A helical patch on a protein tyrosine phosphatase from Verrucomicrobiota posed a problem of mixed chemistry. An aspartate and a serine lay among an isoleucine, an alanine and tyrosine rings, so a binder had to cover nonpolar surface without leaving polar groups stranded from water.

Target sequence: MQQQRDLIITLCTGNVCRSPMAEKLLQHALSAEDSPLKDMKVVSAGVAAGYGEPASTNSIRALQKVGLDLSKHKSQPLSQDLLDRAFAVFGMTQSHLDITYAYHDTIPQRMHLFREFMEGQSHEIPDPFGGPLPLYVDCLDSMVEAIPSLMSYLRSECRSTDS

Starting nanobody: QVQLVESGGGLVQPGGSLRLSCAASGFTEPPNIMGWYRQAPGKQRELVARFVPNKPTRYADSVKGRFTISGDNAKNTVYLQMNSLKPEDTAVYYCNAFVIEGGNVFNIEYYWGQGTQVTVSS

The predicted pose of the binder on its target:
């Protein structure tokens, strides 16, 4: 049997503010699931990111408030190699998905916003860059809100009977 | 001046078909993506379909297998063929263009048409 893809990408612009927080949150949520979900790996990337930059100080501080460690994060650009390995991509705003679609030859079928599966709520996560710590905490809270619906989506997709 | 002009909306019975058209003009460089969004009363605008020549099309899950997006570069036009229409497809449908100016991802623009009403009677 061929193995299903097990990589999930969280995606923003610079890979230092939003997508690193989303990565750690989602990886933590997956660790509490049964296989195959708990075996999935989450990475983050940016559509205009450099290599090797640390996460924003305020992103590290915000994530510490929920007991998760972002201090070892190193940024990376989104690449075709990452996309070719991905089970799914979760962007912070629509422009992240549209830039990816415009510049990459192939993309995974599962291209969504991180908050897409919430009902009656905004689906975008605005950039907190340049703002104070409370703005980063608000940003983190908007990701936390989305975790239950995102996990429900992932459970459904891993039980798909595609044939 | 950039313009996106939709046409082809109307009233149709459940199970029927409509073909939407969007004529684009006034762009200094071709849009990177063209597509269709829709907005039903009391709901947020949502993606329906995206079109870029020579790349996989993308559809909202709710319309896969029923809607087909296509383009005609000679006429600067994109189309949305909508089959097996359901009451939940009732919405204003908007043509959309996405431009990354000069290949600079920090200089992006979204352009919208005025919309065309699609009503599927129950």

All structures were modeled, and every verdict on binding was a prediction drawn from them, not a measurement. Residues are numbered sequentially along each chain, not by an antibody scheme. Each round altered the parent sequence, the best design up to that point.

## Round 1

In the binder, K55R+I100E+Y110E replaced a lysine hydrogen-bonded to the backbone of target Y101 and A102, an isoleucine against target I99 and Y103, and a tyrosine hydrogen-bonded to target D98. The combination was expected to hurt severely, and no reliable complex emerged. Glutamates beside nonpolar surface and an aspartate were plausible liabilities.

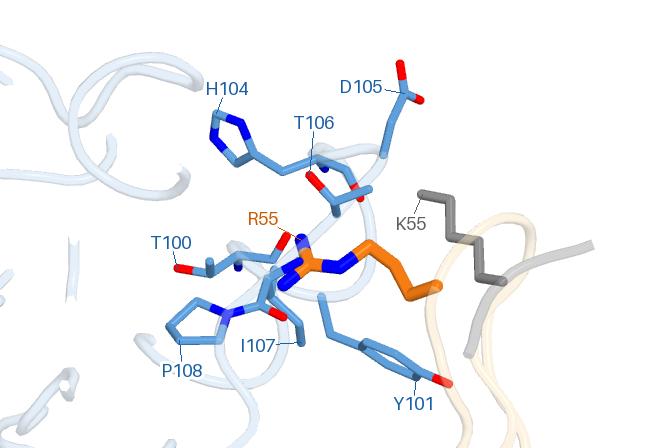
K55R overlaid on the parent pose near target Y101, H104 and D105, with the old side chain gray, the new one orange and target residues blue. The close-ups each come from a single predicted structure, whose polar contacts are dashed; a bond that most other predictions lack is treated as absent in the text.

## Round 2

I33T+K55E+N104D changed the binder's I33, which rested on target D98 and Y101, its backbone-binding K55, and N104, which had no lasting contact. A large loss of affinity was predicted, with no dependable pose. Glutamate cannot donate hydrogen bonds to backbone carbonyls as lysine can, which may have contributed.

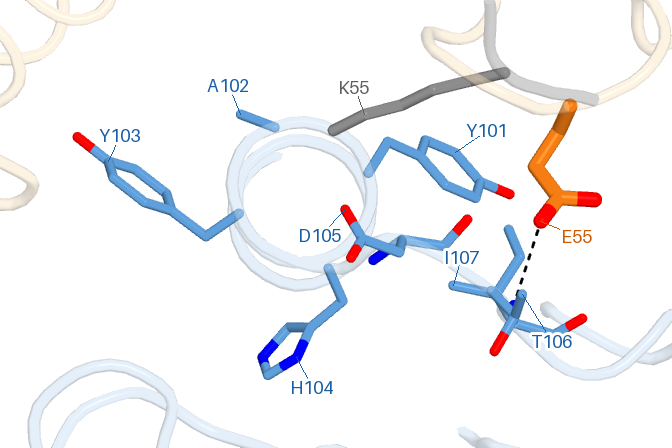
K55E near target Y101, A102 and D105.

## Round 3

K55Y+T57R exchanged the same CDR2 lysine along with binder T57, which only grazed target Y101. This pair was expected to hurt badly and left the placement uncertain. Arginine, glutamate and tyrosine had all fared poorly at 55, suggesting a specific fit for lysine, although none was tested alone.

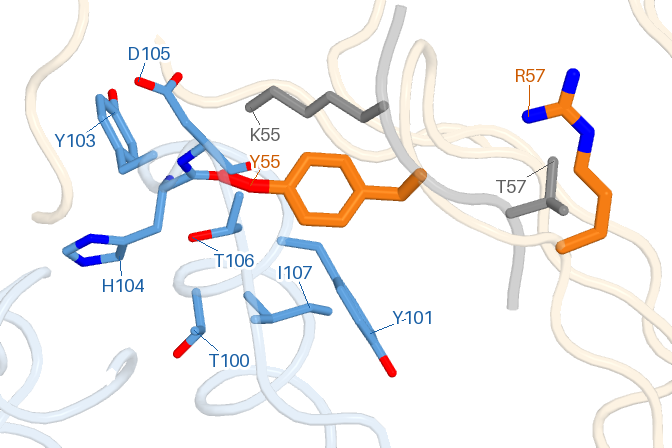
K55Y+T57R near target Y101, H104 and D105.

## Round 4

Binder P56 hydrogen-bonded through its backbone to target Y101, and binder F98 lay against target D98 and I99. P56G+F98Y was expected to hurt greatly, and the complex could not be modeled with confidence. Glycine may have loosened CDR2, or the added hydroxyl may have lacked room.

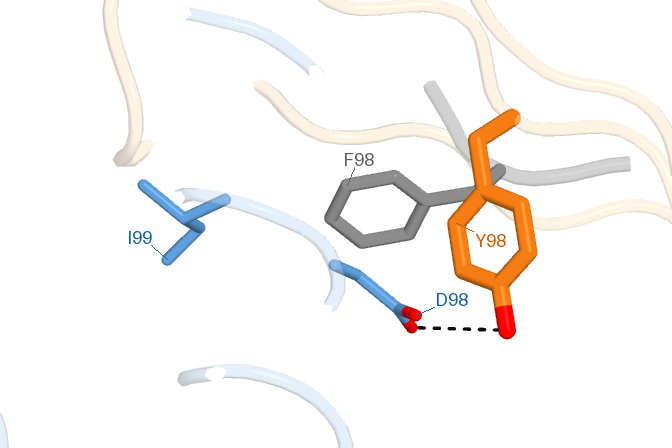
F98Y beside target D98 and I99.

## Round 5

V52I+R58F enlarged a binder valine touching target Y101 and removed an arginine hydrogen-bonded to the backbone of target Q109. The pair was expected to help and became the parent sequence. Binder I52 still packed on that tyrosine, while F58 made no persistent contact. An extra methyl group may have improved the fit, but the contacts did not clearly explain the gain.

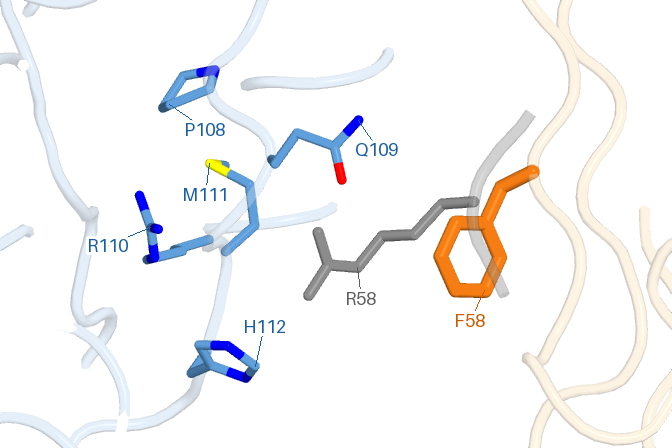
R58F near target Q109, R110 and M111.

## Round 6

R50Y+I100V+Y110K altered binder R50, now resting on target Y101; I100, against target I99 and Y103; and Y110, now hydrogen-bonded to target D98 and the S95 backbone. Predicted binding fell sharply, with no credible pose. Valine shortened a nonpolar contact, and lysine, despite a charge suited to aspartate, probably could not replace a ring that both packed and hydrogen-bonded.

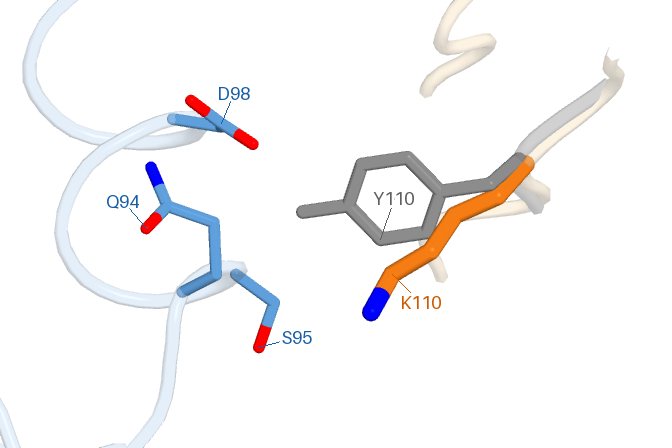
Y110K overlaid on the parent pose near target Q94, S95 and D98.

## Round 7

I33L+R50Y changed two binder residues that lay on target Y101, with I33 also touching target D98. It was expected to make little difference, and the parent sequence stayed.

Binder L33 met target D98 and A102, Y50 hydrogen-bonded to target Q94 and D98, and framework Y37 also bonded to that aspartate. Binder I100, however, lost target I99. The new polar contacts may merely have repaid the cost of shedding water and losing packing. Tyrosine was evidently tolerable at 50, casting suspicion on the other substitutions of round 6.

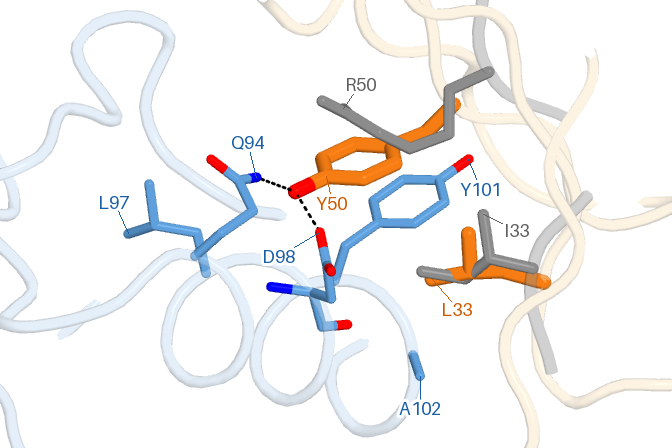
R50Y+I33L near target Q94, D98, Y101 and A102.

## Round 8

F98Y+G103D modified CDR3 at the phenylalanine covering target D98 and I99 and at a glycine brushing target Y103. The substitutions were expected to hurt heavily, and no convincing complex formed. F98Y had now appeared in two steep declines, though here aspartate could also have strained a loop that relied on glycine's flexibility.

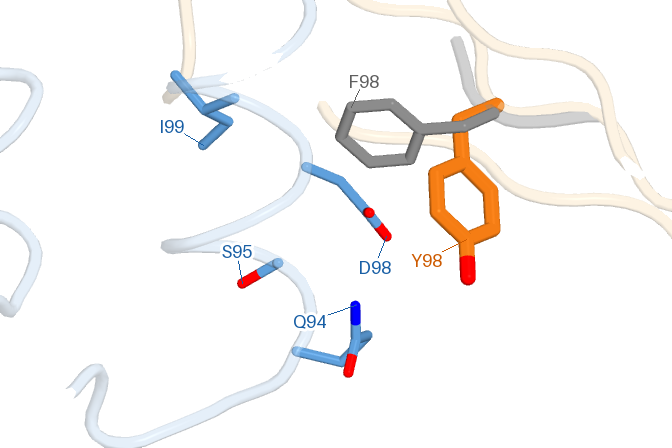
F98Y overlaid on the parent pose near target S95, D98 and I99.

## Round 9

F98L+F106S removed two binder rings, one on target D98 and I99, the other on target T13 and A48. Affinity was predicted to drop steeply, and the binding mode became uncertain. Both replacements offered less nonpolar surface, the likely cost.

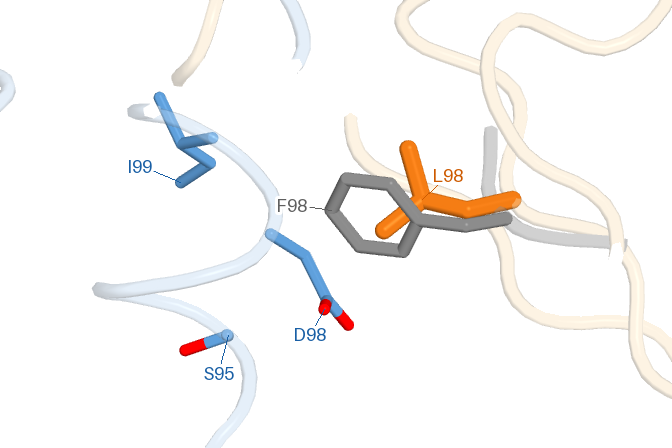
F98L near target S95, D98 and I99.

## Round 10

E101Y+F106L changed binder E101, which had no stable contact, and the ring lying on target T13 and A48. These substitutions were expected to help, and both were carried forward.

The binder's new Y101 stayed clear of the target, and L106 only skimmed target T13. Binder V105 gained target V47, while I33 lost target Y101. CDR3 may have settled differently, or benefited from losing a negative charge near an acidic site. A ring at 106 appeared dispensable.

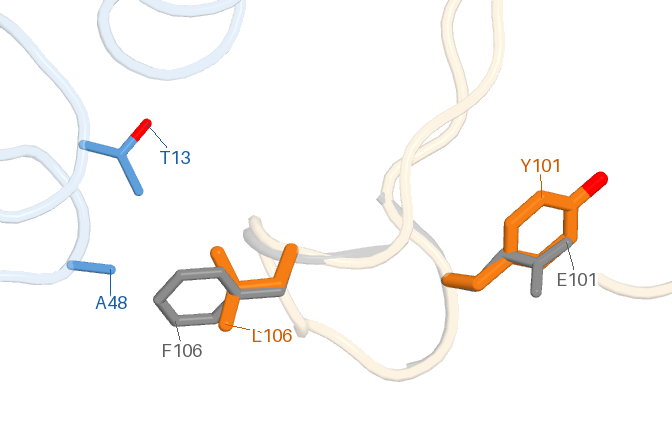
F106L+E101Y with target T13 and A48.

## Round 11

R50M+I100M put methionines in place of the binder arginine on target Y101 and the isoleucine on target I99 and Y103. The change was expected to hurt, though less drastically than the earlier losses.

Both methionines kept those contacts, and M100 added target A102. Binder L106 reached target A48, but V105 lost target V47. Ordering flexible side chains, or removing a positive charge near target D98, may have outweighed the added packing.

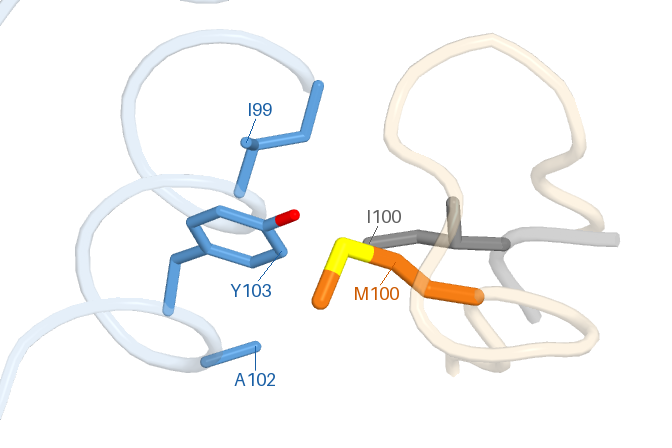
I100M against target I99, A102 and Y103.

## Round 12

Binder V105 nestled among target V47, A48, I99 and Y103, while binder Y110 engaged target S95 and D98. V105H+Y110R was expected to hurt substantially and yielded no trustworthy pose. Histidine was probably too large or polar for that nonpolar niche, and arginine lacked the phenol's shape.

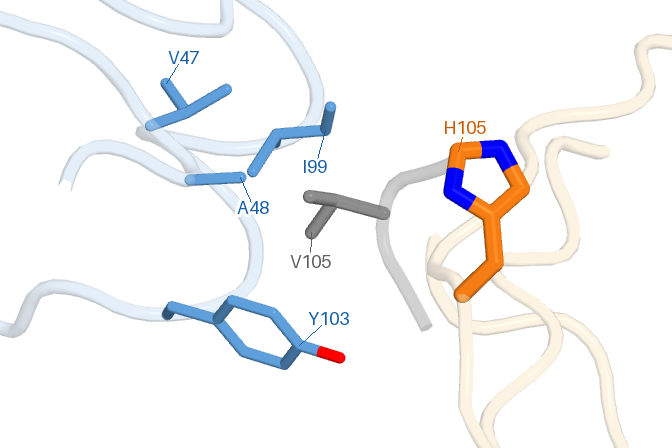
V105H overlaid on the parent pose among target V47, A48, I99 and Y103.

## Round 13

G103L+Y110R again replaced the binder tyrosine at target S95 and D98, this time with the glycine skirting target Y103. The forecast was for much weaker binding, without a settled pose. The recurrence implicated Y110R, although leucine might also have crowded the loop.

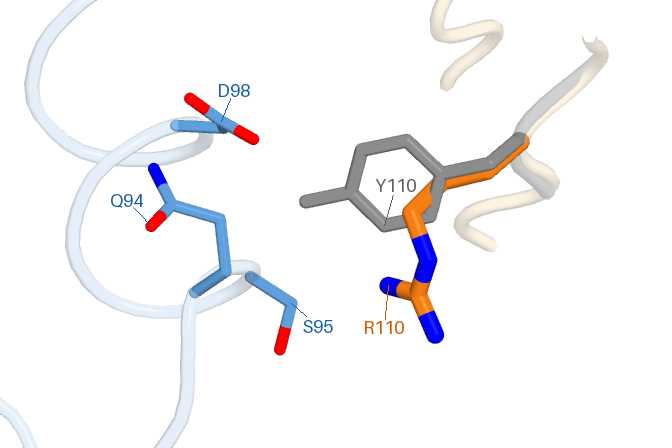
Y110R overlaid on the parent pose near target Q94, S95 and D98.

## Round 14

I52V+I100K restored the binder's original valine against target Y101 and changed the isoleucine on target I99 and Y103. This was expected to hurt markedly, with no well-defined complex. Since V52 had supported a pose in the starting design, a charge on nonpolar surface was the likelier cause.

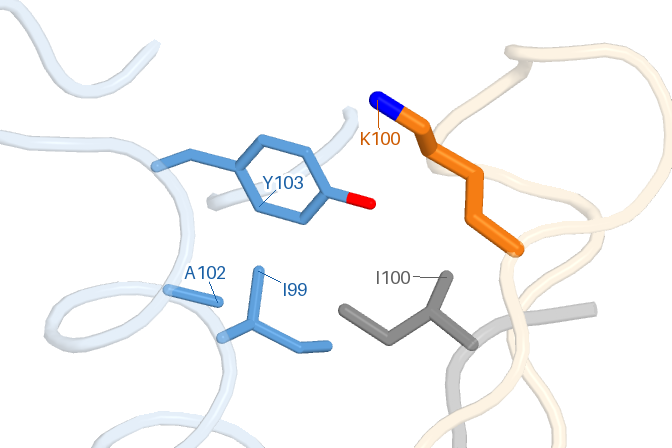
I100K near target I99, A102 and Y103.

## Round 15

I100T+Y110W substituted the binder's contact with target I99 and Y103 and its hydrogen-bonding partner for target S95 and D98. A major loss was predicted, and the nanobody could not be placed reliably. Threonine kept the branching but added polarity; tryptophan kept aromaticity but added bulk and lacked the hydroxyl. Either could have spoiled the fit.

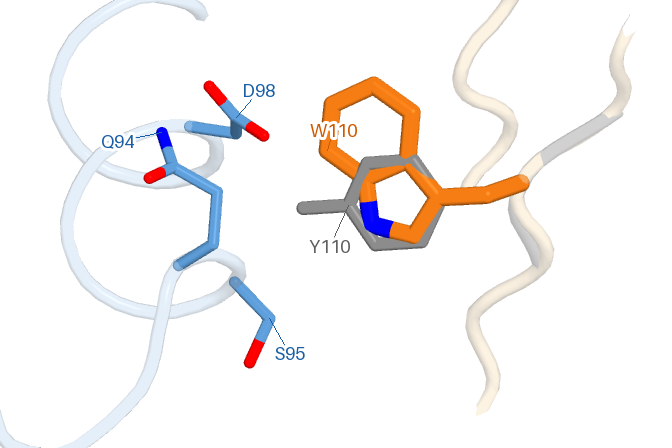
Y110W overlaid on the parent pose near target Q94, S95 and D98.

## Round 16

I33A+T57S+I108Y changed binder I33, lying on target D98; T57, with no consistent contact; and I108, at the fringe of target S95. The trio was expected to help and became the parent sequence.

Binder Y108 hydrogen-bonded to target S95 and packed on it and I99, whereas A33 hardly reached target D98 and S57 stayed free. Binder R50 traded packing on target Y101 for a salt bridge with D98, and binder N32 and Q44 packed on target A102 and Q121, respectively. Binder K55 lost its bond to target A102, and I100 left target I99. Tyrosine plausibly suited adjoining polar and nonpolar groups, but its contribution was not isolated.

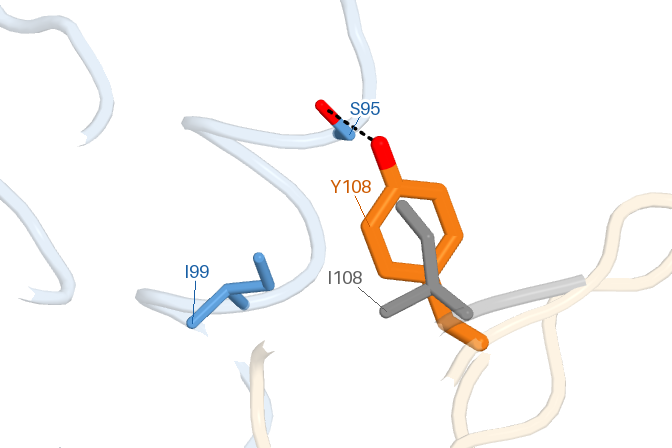
I108Y beside target S95 and I99.

## Round 17

F98V+G103D+Y108I replaced the binder ring on target D98 and I99, the glycine whose backbone now bonded to target Y103, and the tyrosine at target S95 and I99. Together they were expected to hurt greatly, although a pose survived.

Binder V98 scarcely met target D98, D103 hydrogen-bonded to target Y103, and I108 kept the packing but not the bond to target S95. Binder I100 regained target I99, but N32 lost target A102, and K55 lost target D105 and I107. Removing two rings probably left the helix poorly covered.

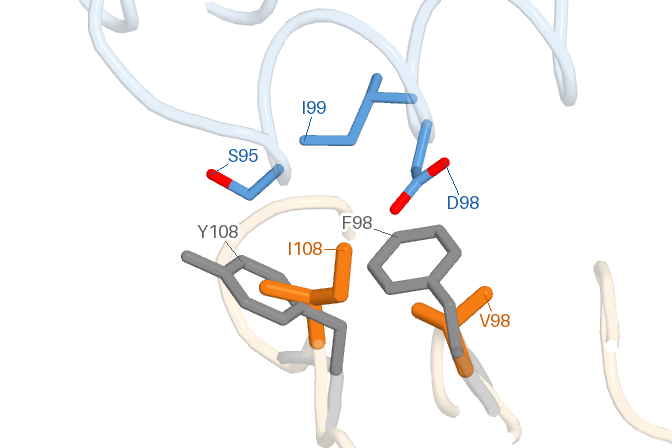
Y108I+F98V near target S95, D98 and I99.

## Round 18

V105F+Y108D exchanged the binder valine on target I99 and Y103 and the tyrosine spanning target S95 and I99. Binding was expected to suffer severely, and no secure pose remained. Phenylalanine, like histidine, may have overfilled the valine's niche, while aspartate brought negative charge toward target I99 and D98.

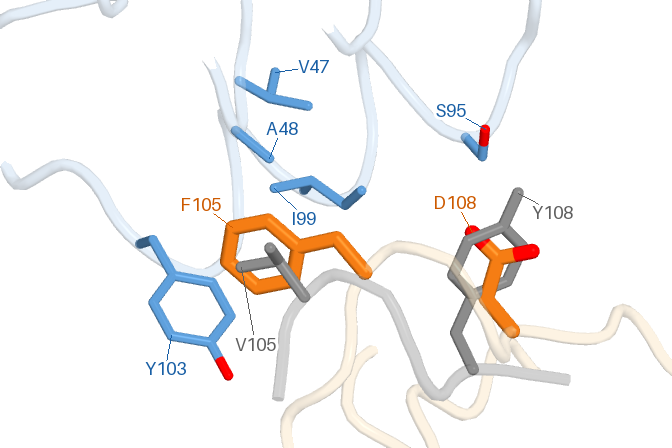
V105F+Y108D near target V47, A48, S95, I99 and Y103.

## What the predictions favored

The best design came from round 16 and carried I33A+V52I+T57S+R58F+E101Y+F106L+I108Y. It had a confidently modeled interface and was predicted to bind far better than the starting nanobody.

Final sequence: QVQLVESGGGLVQPGGSLRLSCAASGFTEPPNAMGWYRQAPGKQRELVARFIPNKPSFYADSVKGRFTISGDNAKNTVYLQMNSLKPEDTAVYYCNAFVIYGGNVLNYEYYWGQGTQVTVSS

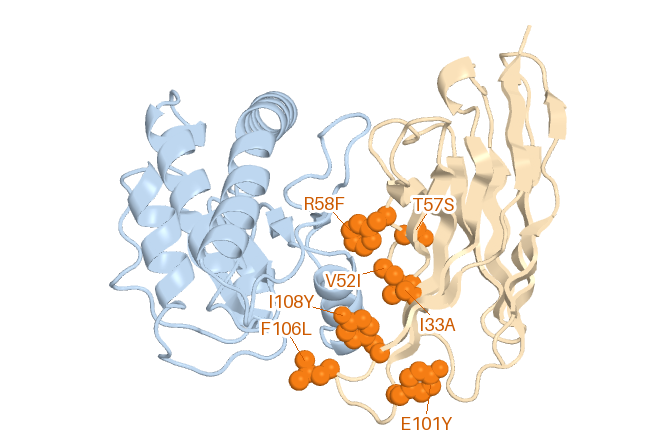
The final complex, with the target pale blue, the binder pale orange and side chains differing from the start as orange spheres.

The predictions favored aromatic cover for target S95, D98 and I99: phenylalanine at binder position 98 and hydrogen-bonding tyrosines at 108 and 110. Binder R50 supplied a salt bridge to the aspartate, though tyrosine was tolerated there alongside I33L. Around target I99 and Y103, they favored compact, branched hydrocarbons at binder I100 and V105, with glycine at 103 and L106 reaching target A48. Around target Y101, they favored nonpolar packing by binder I52 and F58, the latter finally also meeting target I107 and M111, with K55 bonding to the backbone of target Y101 and H104.

Designs were predicted to suffer when they carried charge or polarity at binder position 100, rings at 105, larger residues at 103, or any tested replacement for K55, F98 or Y110. Because substitutions always came in groups, these were patterns rather than isolated effects. Overall, the models favored retaining fitted rings and small hydrophobic side chains over adding charges simply to complement the target's aspartate.